Designing a minibinder against a DUF695 domain protein

The surface this binder covers has two exposed strand edges, each flanked by a helix, with hydrophobic patches set among charged side chains. It belongs to a DUF695 domain-containing protein from Planctomycetaceae.

Target sequence: MNPESTPDVLSFWLWFENNLSRLNNFEDHQAELLEELNERLQEVDEGLAFEISRLNSEGIRDLVFSADGMKETFPAVLALIESSPDLPEWTFTPFRQRVDVSEFGLRFGDRELRASDFYFWLQTEDGAIDLIVYVPGLTEENRDELMGAGFILLDMTLGEFDVTLNLRYIDFQPLPEDPEADDLLPLTELPREFDELFNALNEE

Starting binder, 81 residues: MYYFGKRGNILIVYLDPDDDDDFDDDSVVFFLIYIDEVARRFKTNLLIVFVPKELVEKLEEEMEEIEEELKEKGITVIFIF

Here is the predicted structure of the unmutated complex.
């Protein structure tokens, strides 16, 4: 890993520091700054994405650098973090982090779902972990949209790092009528079950 | 105020819990114009909108209107709250 050697990373941070006046007032310049952030990050690595928070209760804003689910982009995220300046109004976070999704709802058309209405199955094979997410009401017509929401829920549930690096395959399938009869678990239990399985694999 | 993220061709928008000071009758129109412009730049057909729970009941009609208007433009909306 060579976080300090890329001119594009240094150029990004120089731009960021030169534009702190606008960035610290993000809401007043939002459309311009979103476009500029995207353009500058694409120059570092075309796979980069980002999320920018509101100010927290201490007046600090978080900028999350995301690899957009692509492990090939992980070095760019790490390089940005390692070269990041210490700015009192900002935190810089690598990858989407786990959050508690147990109370999240999802509305799609006439449907309202909870994160706990999604189920999963974890399987090990050849030292790798595969995941199946079972999606309520999944059809061929809505597959792209619900898989999209499912990936966002996964990143929030398990964290982008583990979803991208430590799962070999991820599939989305329709939820069976009685998932508990098939020994499936609600998605909200995935972090615990994944951590247990992952730790067991690395114990040898 | 609207906070932005993305994943692949999915545009992610986070609504601000304090948005009720900025969210009036004209806000839906400005939101649609803003999202259409950003979505075109990111070539997205799917918008994920994170809605703080305290705003869900207040914005029920606006959320339905946003979903309908964006669907006519080929953009599917999913709300997470």
């Amino acid at each position: 890993m060579n976080p300090e050697s890329t001119p594009d990373v240094l150029s990004f941070w120089l731009w960021f520091e030169n534009n702190l006046s606008r960035l610290n007032n993000f809401e007043d310049h939002q459309a311009e700054l979103l476009e500029e952030l995207n353009e500058r990050l694409q120059e570092v690595d075309e796979g980069l994405a980002f999320e920018i928070s509101r100010l927290n209760s201490e007046g600090i804003r978080d900028l999350v650098f995301s690899a957009d689910g692509m492990k090939e982009t992980f070095p760019a995220v790490l390089a940005l973090i390692e070269s990041s300046p210490d700015l009192p109004e900002w935190t810089f976070t690598p990858f989407r982090q786990r959050v508690d999704v147990s109370e999240f709802g999802l509305r799609f058309g006439d449907r309202e779902l909870r994160a706990s209405d999604f189920y999963f199955w974890l399987q090990t094979e050849d030292g790798a972990i595969d995941l199946i997410v079972y999606v309520p009401g999944l059809t061929e017509e809505n597959r792209d949209e619900l898989m999209g929401a499912g990936f966002i829920l996964l990143d929030m549930t398990l964290g982008e790092f583990d979803v991208t690096l430590n799962l070999r395959y991820i599939d989305f399938q329709p939820l069976p009528e009685d998932p508990e009869a098939d020994d499936l678990l609600p998605l909200t239990e995935l972090p615990r079950e994944f951590d247990e399985l992952f730790n067991a694999l690395n114990e040898e | 105020m609207y906070y932005f993220g993305k994943r692949g061709n999915i545009l992610i928008v986070y609504l601000d819990p304090d948005d009720d000071d900025d969210f009036d009758d004209d806000s839906v129109v400005f939101f649609l114009i803003y999202i259409d412009e950003v979505a075109r730049r990111f070539k997205t057909n799917l918008l994920i909108v994170f809605v703080p729970k305290e705003l869900v009941e207040k914005l029920e009609e606006e959320m339905e209107e946003i979903e309908e208007e964006l669907k006519e433009k080929g953009i599917t909306v999913i709300f997470i709250f």

The binder's first strand pairs with the target backbone at I52, and its last at G105 and R107. Every replacement is made in the binder and judged against the baseline, the best design so far. However believable they look, all structures and effects on binding here are computed, not measured.

1. F50V+K53R+F81H ranks lower. Valine loses the phenylalanine's packing against target I152 and M156, and H81 leaves target L106. New polar links, from R53 to target E103 and H81 to target E112, apparently do not repay the lost hydrophobic contact.

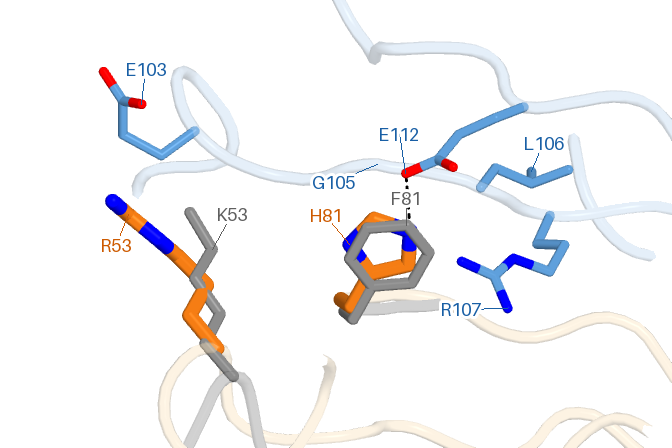
F81H and K53R near target E103, L106 and E112, with old side chains gray, new ones orange and target residues blue. In every panel, a dashed line is a polar contact in that particular model; some don't hold up in repeat predictions, and the text doesn't count them.

2. Y2K+Y14A+E67I+F79I leaves the ranking about level, and the baseline stays. Target E51 trades its hydrogen bond with Y14 for a salt bridge with K2, which may compensate. I67 loses the bond to target G109, while I79 preserves the backbone pairing with target R107.

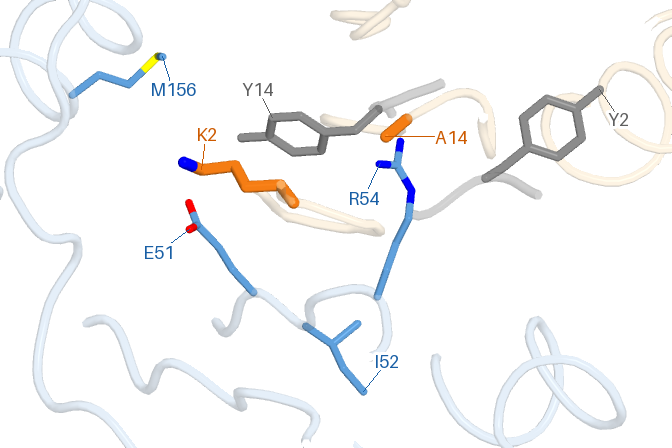
Y2K and Y14A near target E51 and R54, with the old binder overlaid on the new pose.

3. Y2F+Y3A+E67R+V77E ranks lower. Y3 had lain against target F26, E27 and I52 through R54, a surface alanine is too small to cover. The variant has no reliable predicted placement, however, so new contacts cannot explain the result.

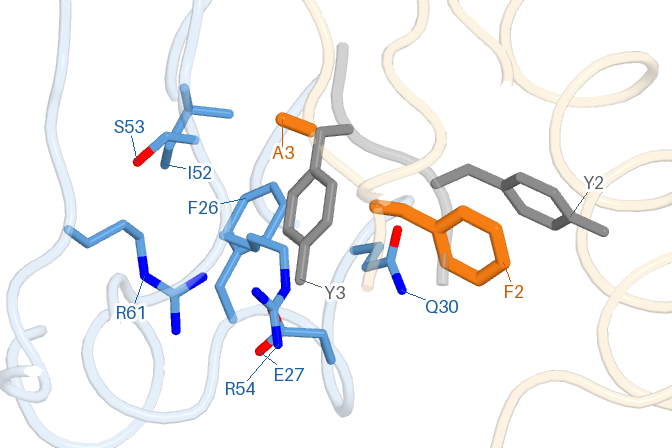
Y3A and Y2F with target F26, E27, I52 and R54.

4. K6L+R7Y+D16E+Y34F ranks higher and becomes the baseline. L6 gives up a salt bridge to target D68 but packs against target N38 and F50, pairing backbones with the latter. Y7 removes a positive charge from beside target R96 and hydrogen-bonds to both it and E51. E16 retains the salt bridge to target R54, and F34 rests on target Q30 and A31. Better packing and less repulsion are plausible causes, though no replacement is tested alone.

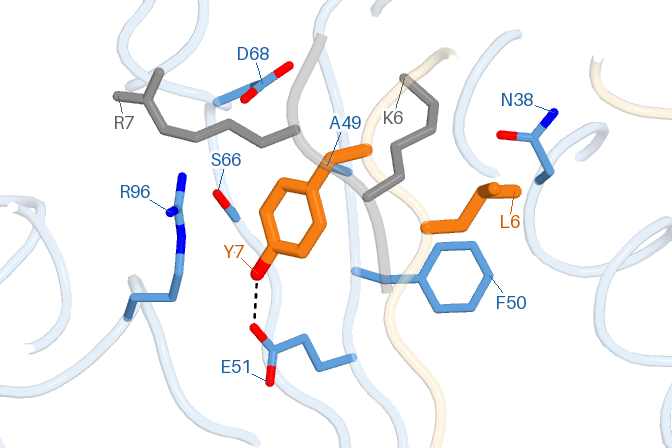
R7Y and K6L among target N38, F50, E51, D68 and R96.

5. With Y7W+I80Y, the design ranks lower. Tryptophan lacks the tyrosine hydroxyl and loses the hydrogen bonds to target E51 and R96. Y80 shifts from target F104 to L106, A149 and M156, so either site could be responsible.

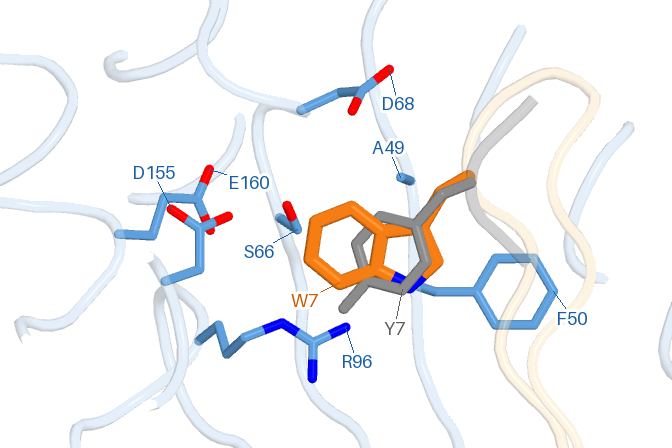
Y7W beside target A49, S66, D68 and R96.

6. L6Y+R41Y+F50M+F81N ranks about the same and is not kept. Y41 exchanges a salt bridge to target E35 for hydrogen bonds to its backbone and to N38, and M50 still reaches target M156. Y6 and N81 lose some packing but maintain their strand pairing, which may explain the tolerance.

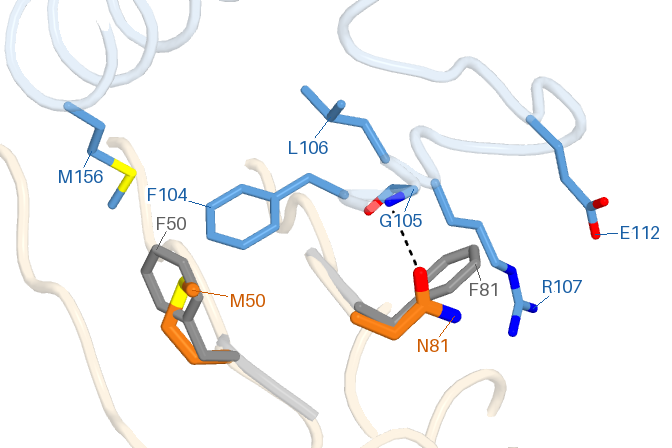
F81N and F50M near target F104, G105 and M156.

7. Y7W+F34Y+F79W falls below the baseline. W7 again forfeits the bonds to target E51 and R96, Y34 only grazes target Q30 and A31, and W79 meets target R107 as before. A second decline with tryptophan suggests that tyrosine better suits this partly polar site.

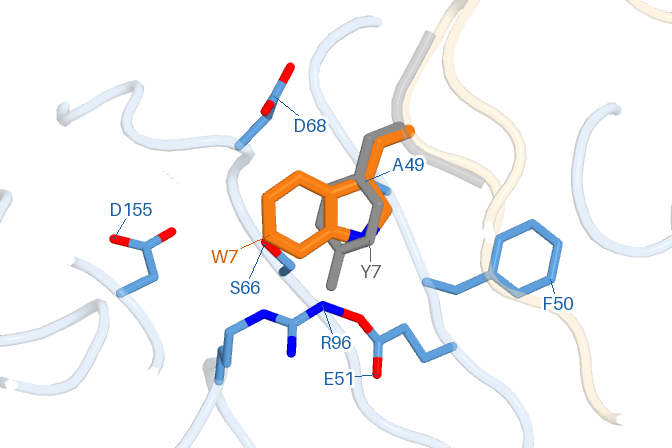
Y7W near target E51, D68 and R96.

8. L46D+M63W+V77I+F79D ranks far lower, even though D79 gains a salt bridge to target R107. W63 and I77 hardly reach the target. D46 abandons the leucine's packing on target E145 and G148, and placing a charge near that glutamate may be costly. Aspartate is also a poor strand former.

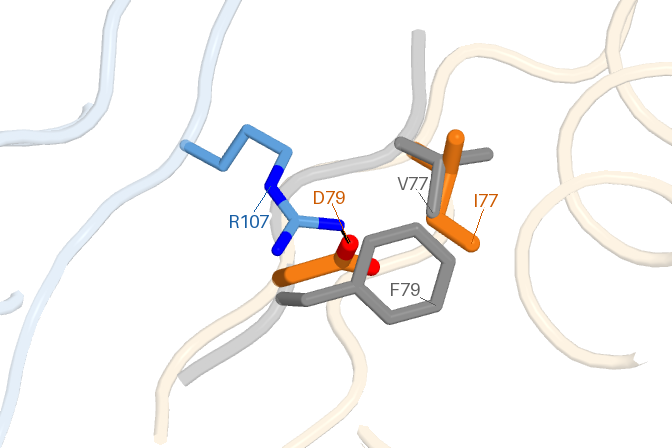
F79D and V77I beside target R107.

9. Y3R+Y14D ranks higher, and both are carried forward. Y14 had only brushed target E51, whereas D14 forms a salt bridge with target R54. R3 pairs with the backbone of target I52, although its charge also lies near R54. The new acid may help offset that repulsion.

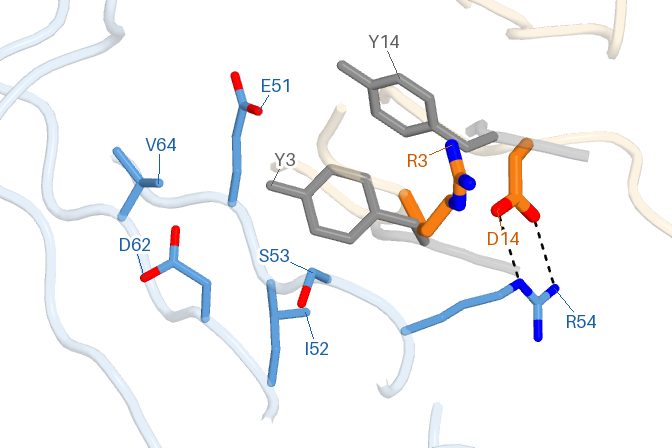
Y3R and Y14D near target E51, I52, S53 and R54.

10. For F34M+F79L, the rank is lower. M34 keeps little of the ring's contact with target Q30, while L79 maintains the pairing with target R107. The weaker packing at position 34 is a possible cause.

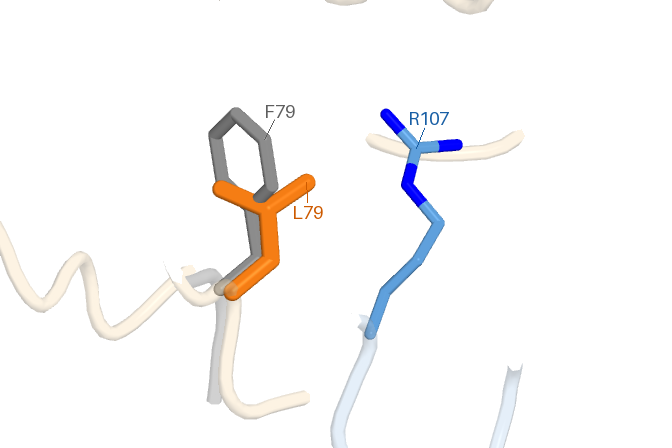
F79L beside target R107.

11. L11A+I12V+V77T ranks higher and gives a new baseline. These positions have little or no target contact before or after, so their contacts do not explain the gain. Smaller or more polar side chains may let the binder settle differently: Y2 now reaches target E27 and R61, while Y7 loses its hydrogen bond to target R96.

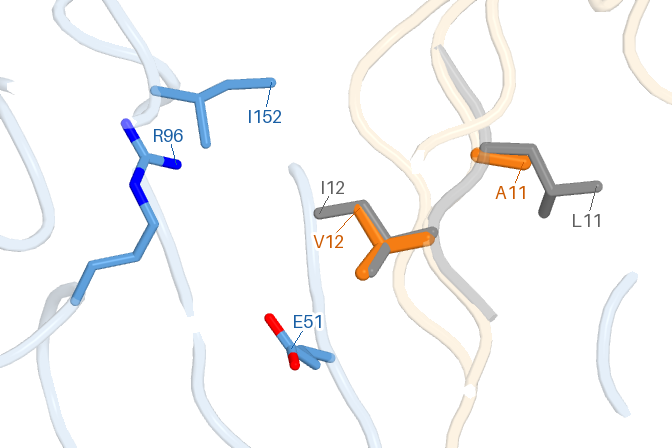
I12V and L11A with target E51, R96 and I152.

12. D14Y+E62D+F81Y makes no real difference to the rank, so the baseline holds. Y14 swaps the salt bridge to target R54 for a hydrogen bond to target E51, suggesting that either partner can serve. Y81 leaves target L106 but bonds to target E112, and position 62 stays off the interface.

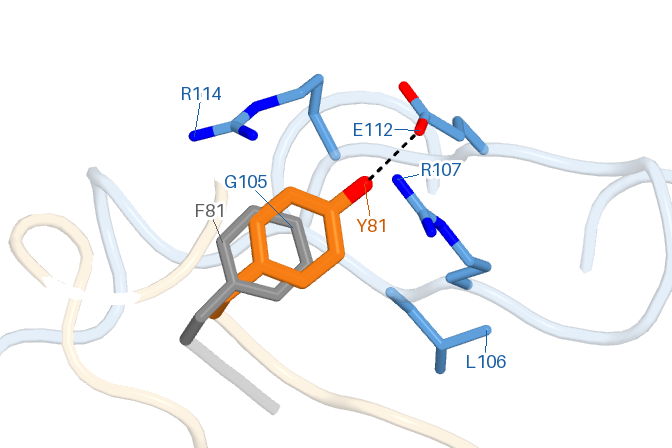
F81Y near target G105, L106, R107 and E112.

13. M1A+Y2Q+F50M drops to a far lower rank. A1 loses the backbone bond to target Q30, Q2 lets go of target E27 and R61, and M50 scarcely meets target M156. Since F50M is tolerated in trial 6, the loosened N-terminus is the likelier cause.

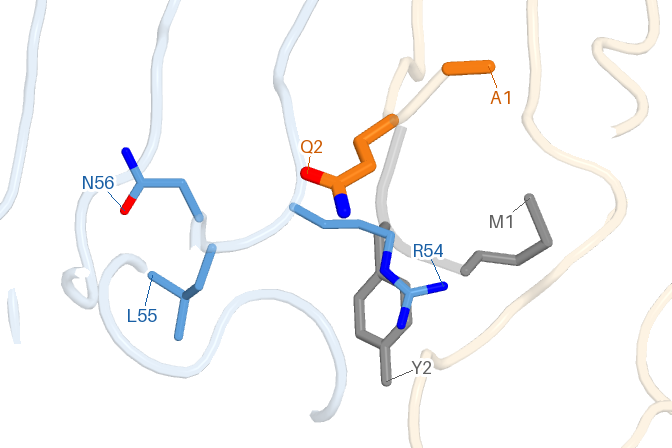
Y2Q and M1A near target R54, L55 and N56, with the old binder overlaid on the new pose.

14. Y2F+I10K+D14R+M63P ranks far lower. F2 loses the contacts with target E27 and R61, and R14 reverses the charge that paired with target R54. Proline may also disturb the binder's second helix. K10 gains a salt bridge to target D68, but this does not rescue the combination.

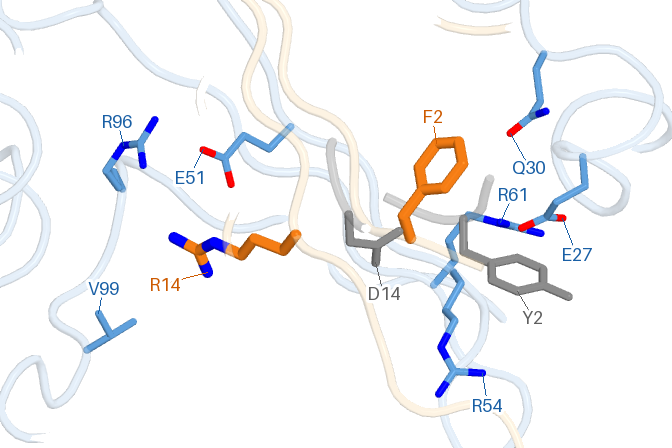
Y2F and D14R with target E27, R54, R61 and V99.

15. I10Q+F81Y also ranks far lower. Y81 no longer packs on target R107 or E112, and Q10 only skims target I152. F81Y is tolerated in trial 12, so suspicion falls on position 10. I10 has no persistent target contact in this baseline, but it may support the binder's own fold.

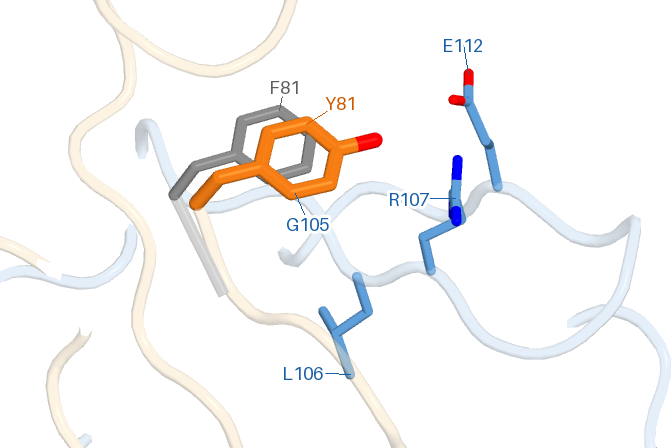
F81Y with target G105, L106, R107 and E112.

16. With M1L+F4N+R41W+I78F, the rank is far lower. N4 loses both the packing on target L34 and F50 and the pairing with target I52, and W41 loses the salt bridge to target E35. The binder shifts, bringing L1 to target F172 and moving the bulkier F78 off target L106 toward I152. Removing a hydrophobic anchor at position 4 plausibly contributes.

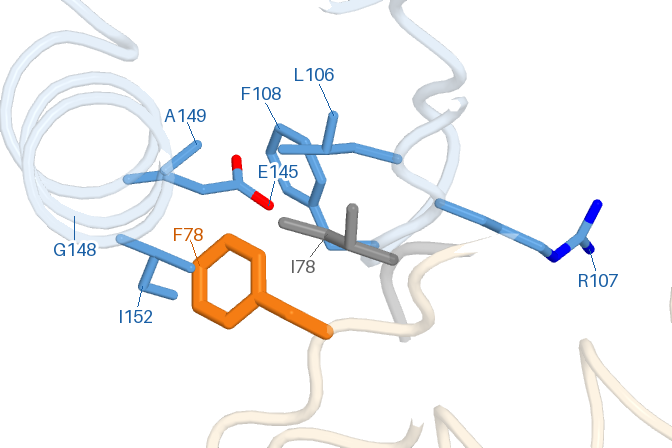
I78F among target L106, F108, A149 and I152.

17. R3P+R41F+E67K+F81D ranks far lower. P3 and F41 give up salt bridges to target E51 and E35, and K67 loses the hydrogen bond to target G109. D81 still pairs with target G105 but sheds the packing on L106, R107 and E112. These losses probably add up.

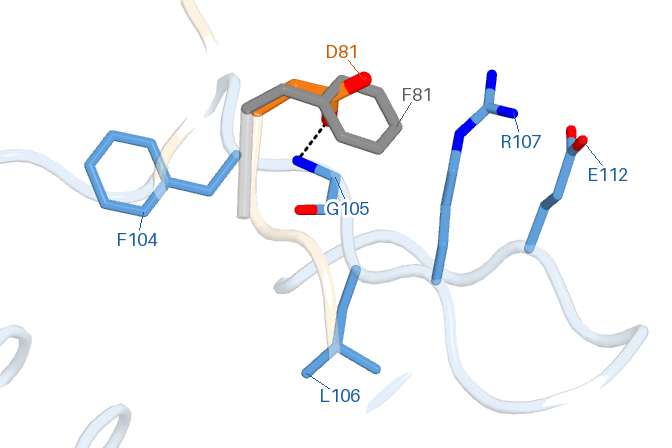
F81D near target G105, L106, R107 and E112.

The best design is the one from trial 11, carrying Y3R+K6L+R7Y+L11A+I12V+Y14D+D16E+Y34F+V77T. It ranks far higher than the start, and its interface is predicted with confidence.

Final binder: MYRFGLYGNIAVVDLEPDDDDDFDDDSVVFFLIFIDEVARRFKTNLLIVFVPKELVEKLEEEMEEIEEELKEKGITTIFIF

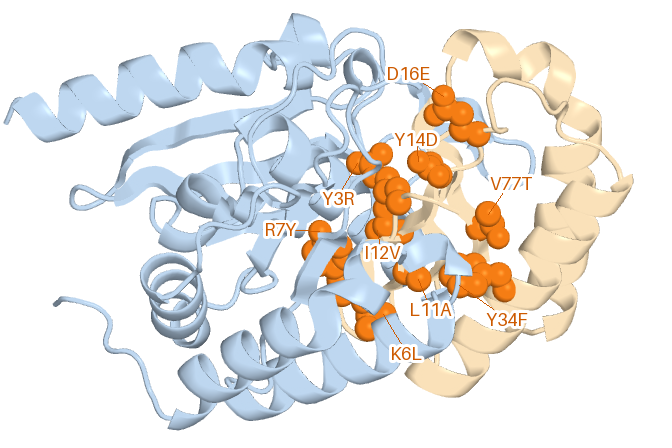
The final complex, with the target pale blue, the binder pale orange and side chains that differ from the start as orange spheres.

The predictions favor a binder that pairs with both strand edges: binder positions 4 and 6 with target I52 and F50, and positions 79 and 81 with target R107 and G105. Around these, they favor hydrophobic side chains. Binder F4 and L6 cover target L34, N38 and F50, and binder F34 rests on the helix at Q30 and A31. Binder I48, F50 and I78 cover the patch formed by target L106, F108, A149, I152 and M156.

Polar sites appear to want matched partners: tyrosine at binder position 7 and arginine at 3 for target E51, acids at 14 and 16 for target R54, and arginine at 41 for target E35. Some have workable substitutes, such as tyrosine at 14 or 41. The top-ranked design also retains M1, Y2 and I10, with small residues at 11, 12 and 77.

Because replacements come in groups, the cautions are inferences. The predictions argue against tryptophan at binder position 7, polar residues at 4 or 10, aspartate at 46, proline in the second helix, and giving up hydrophobic packing for an extra salt bridge.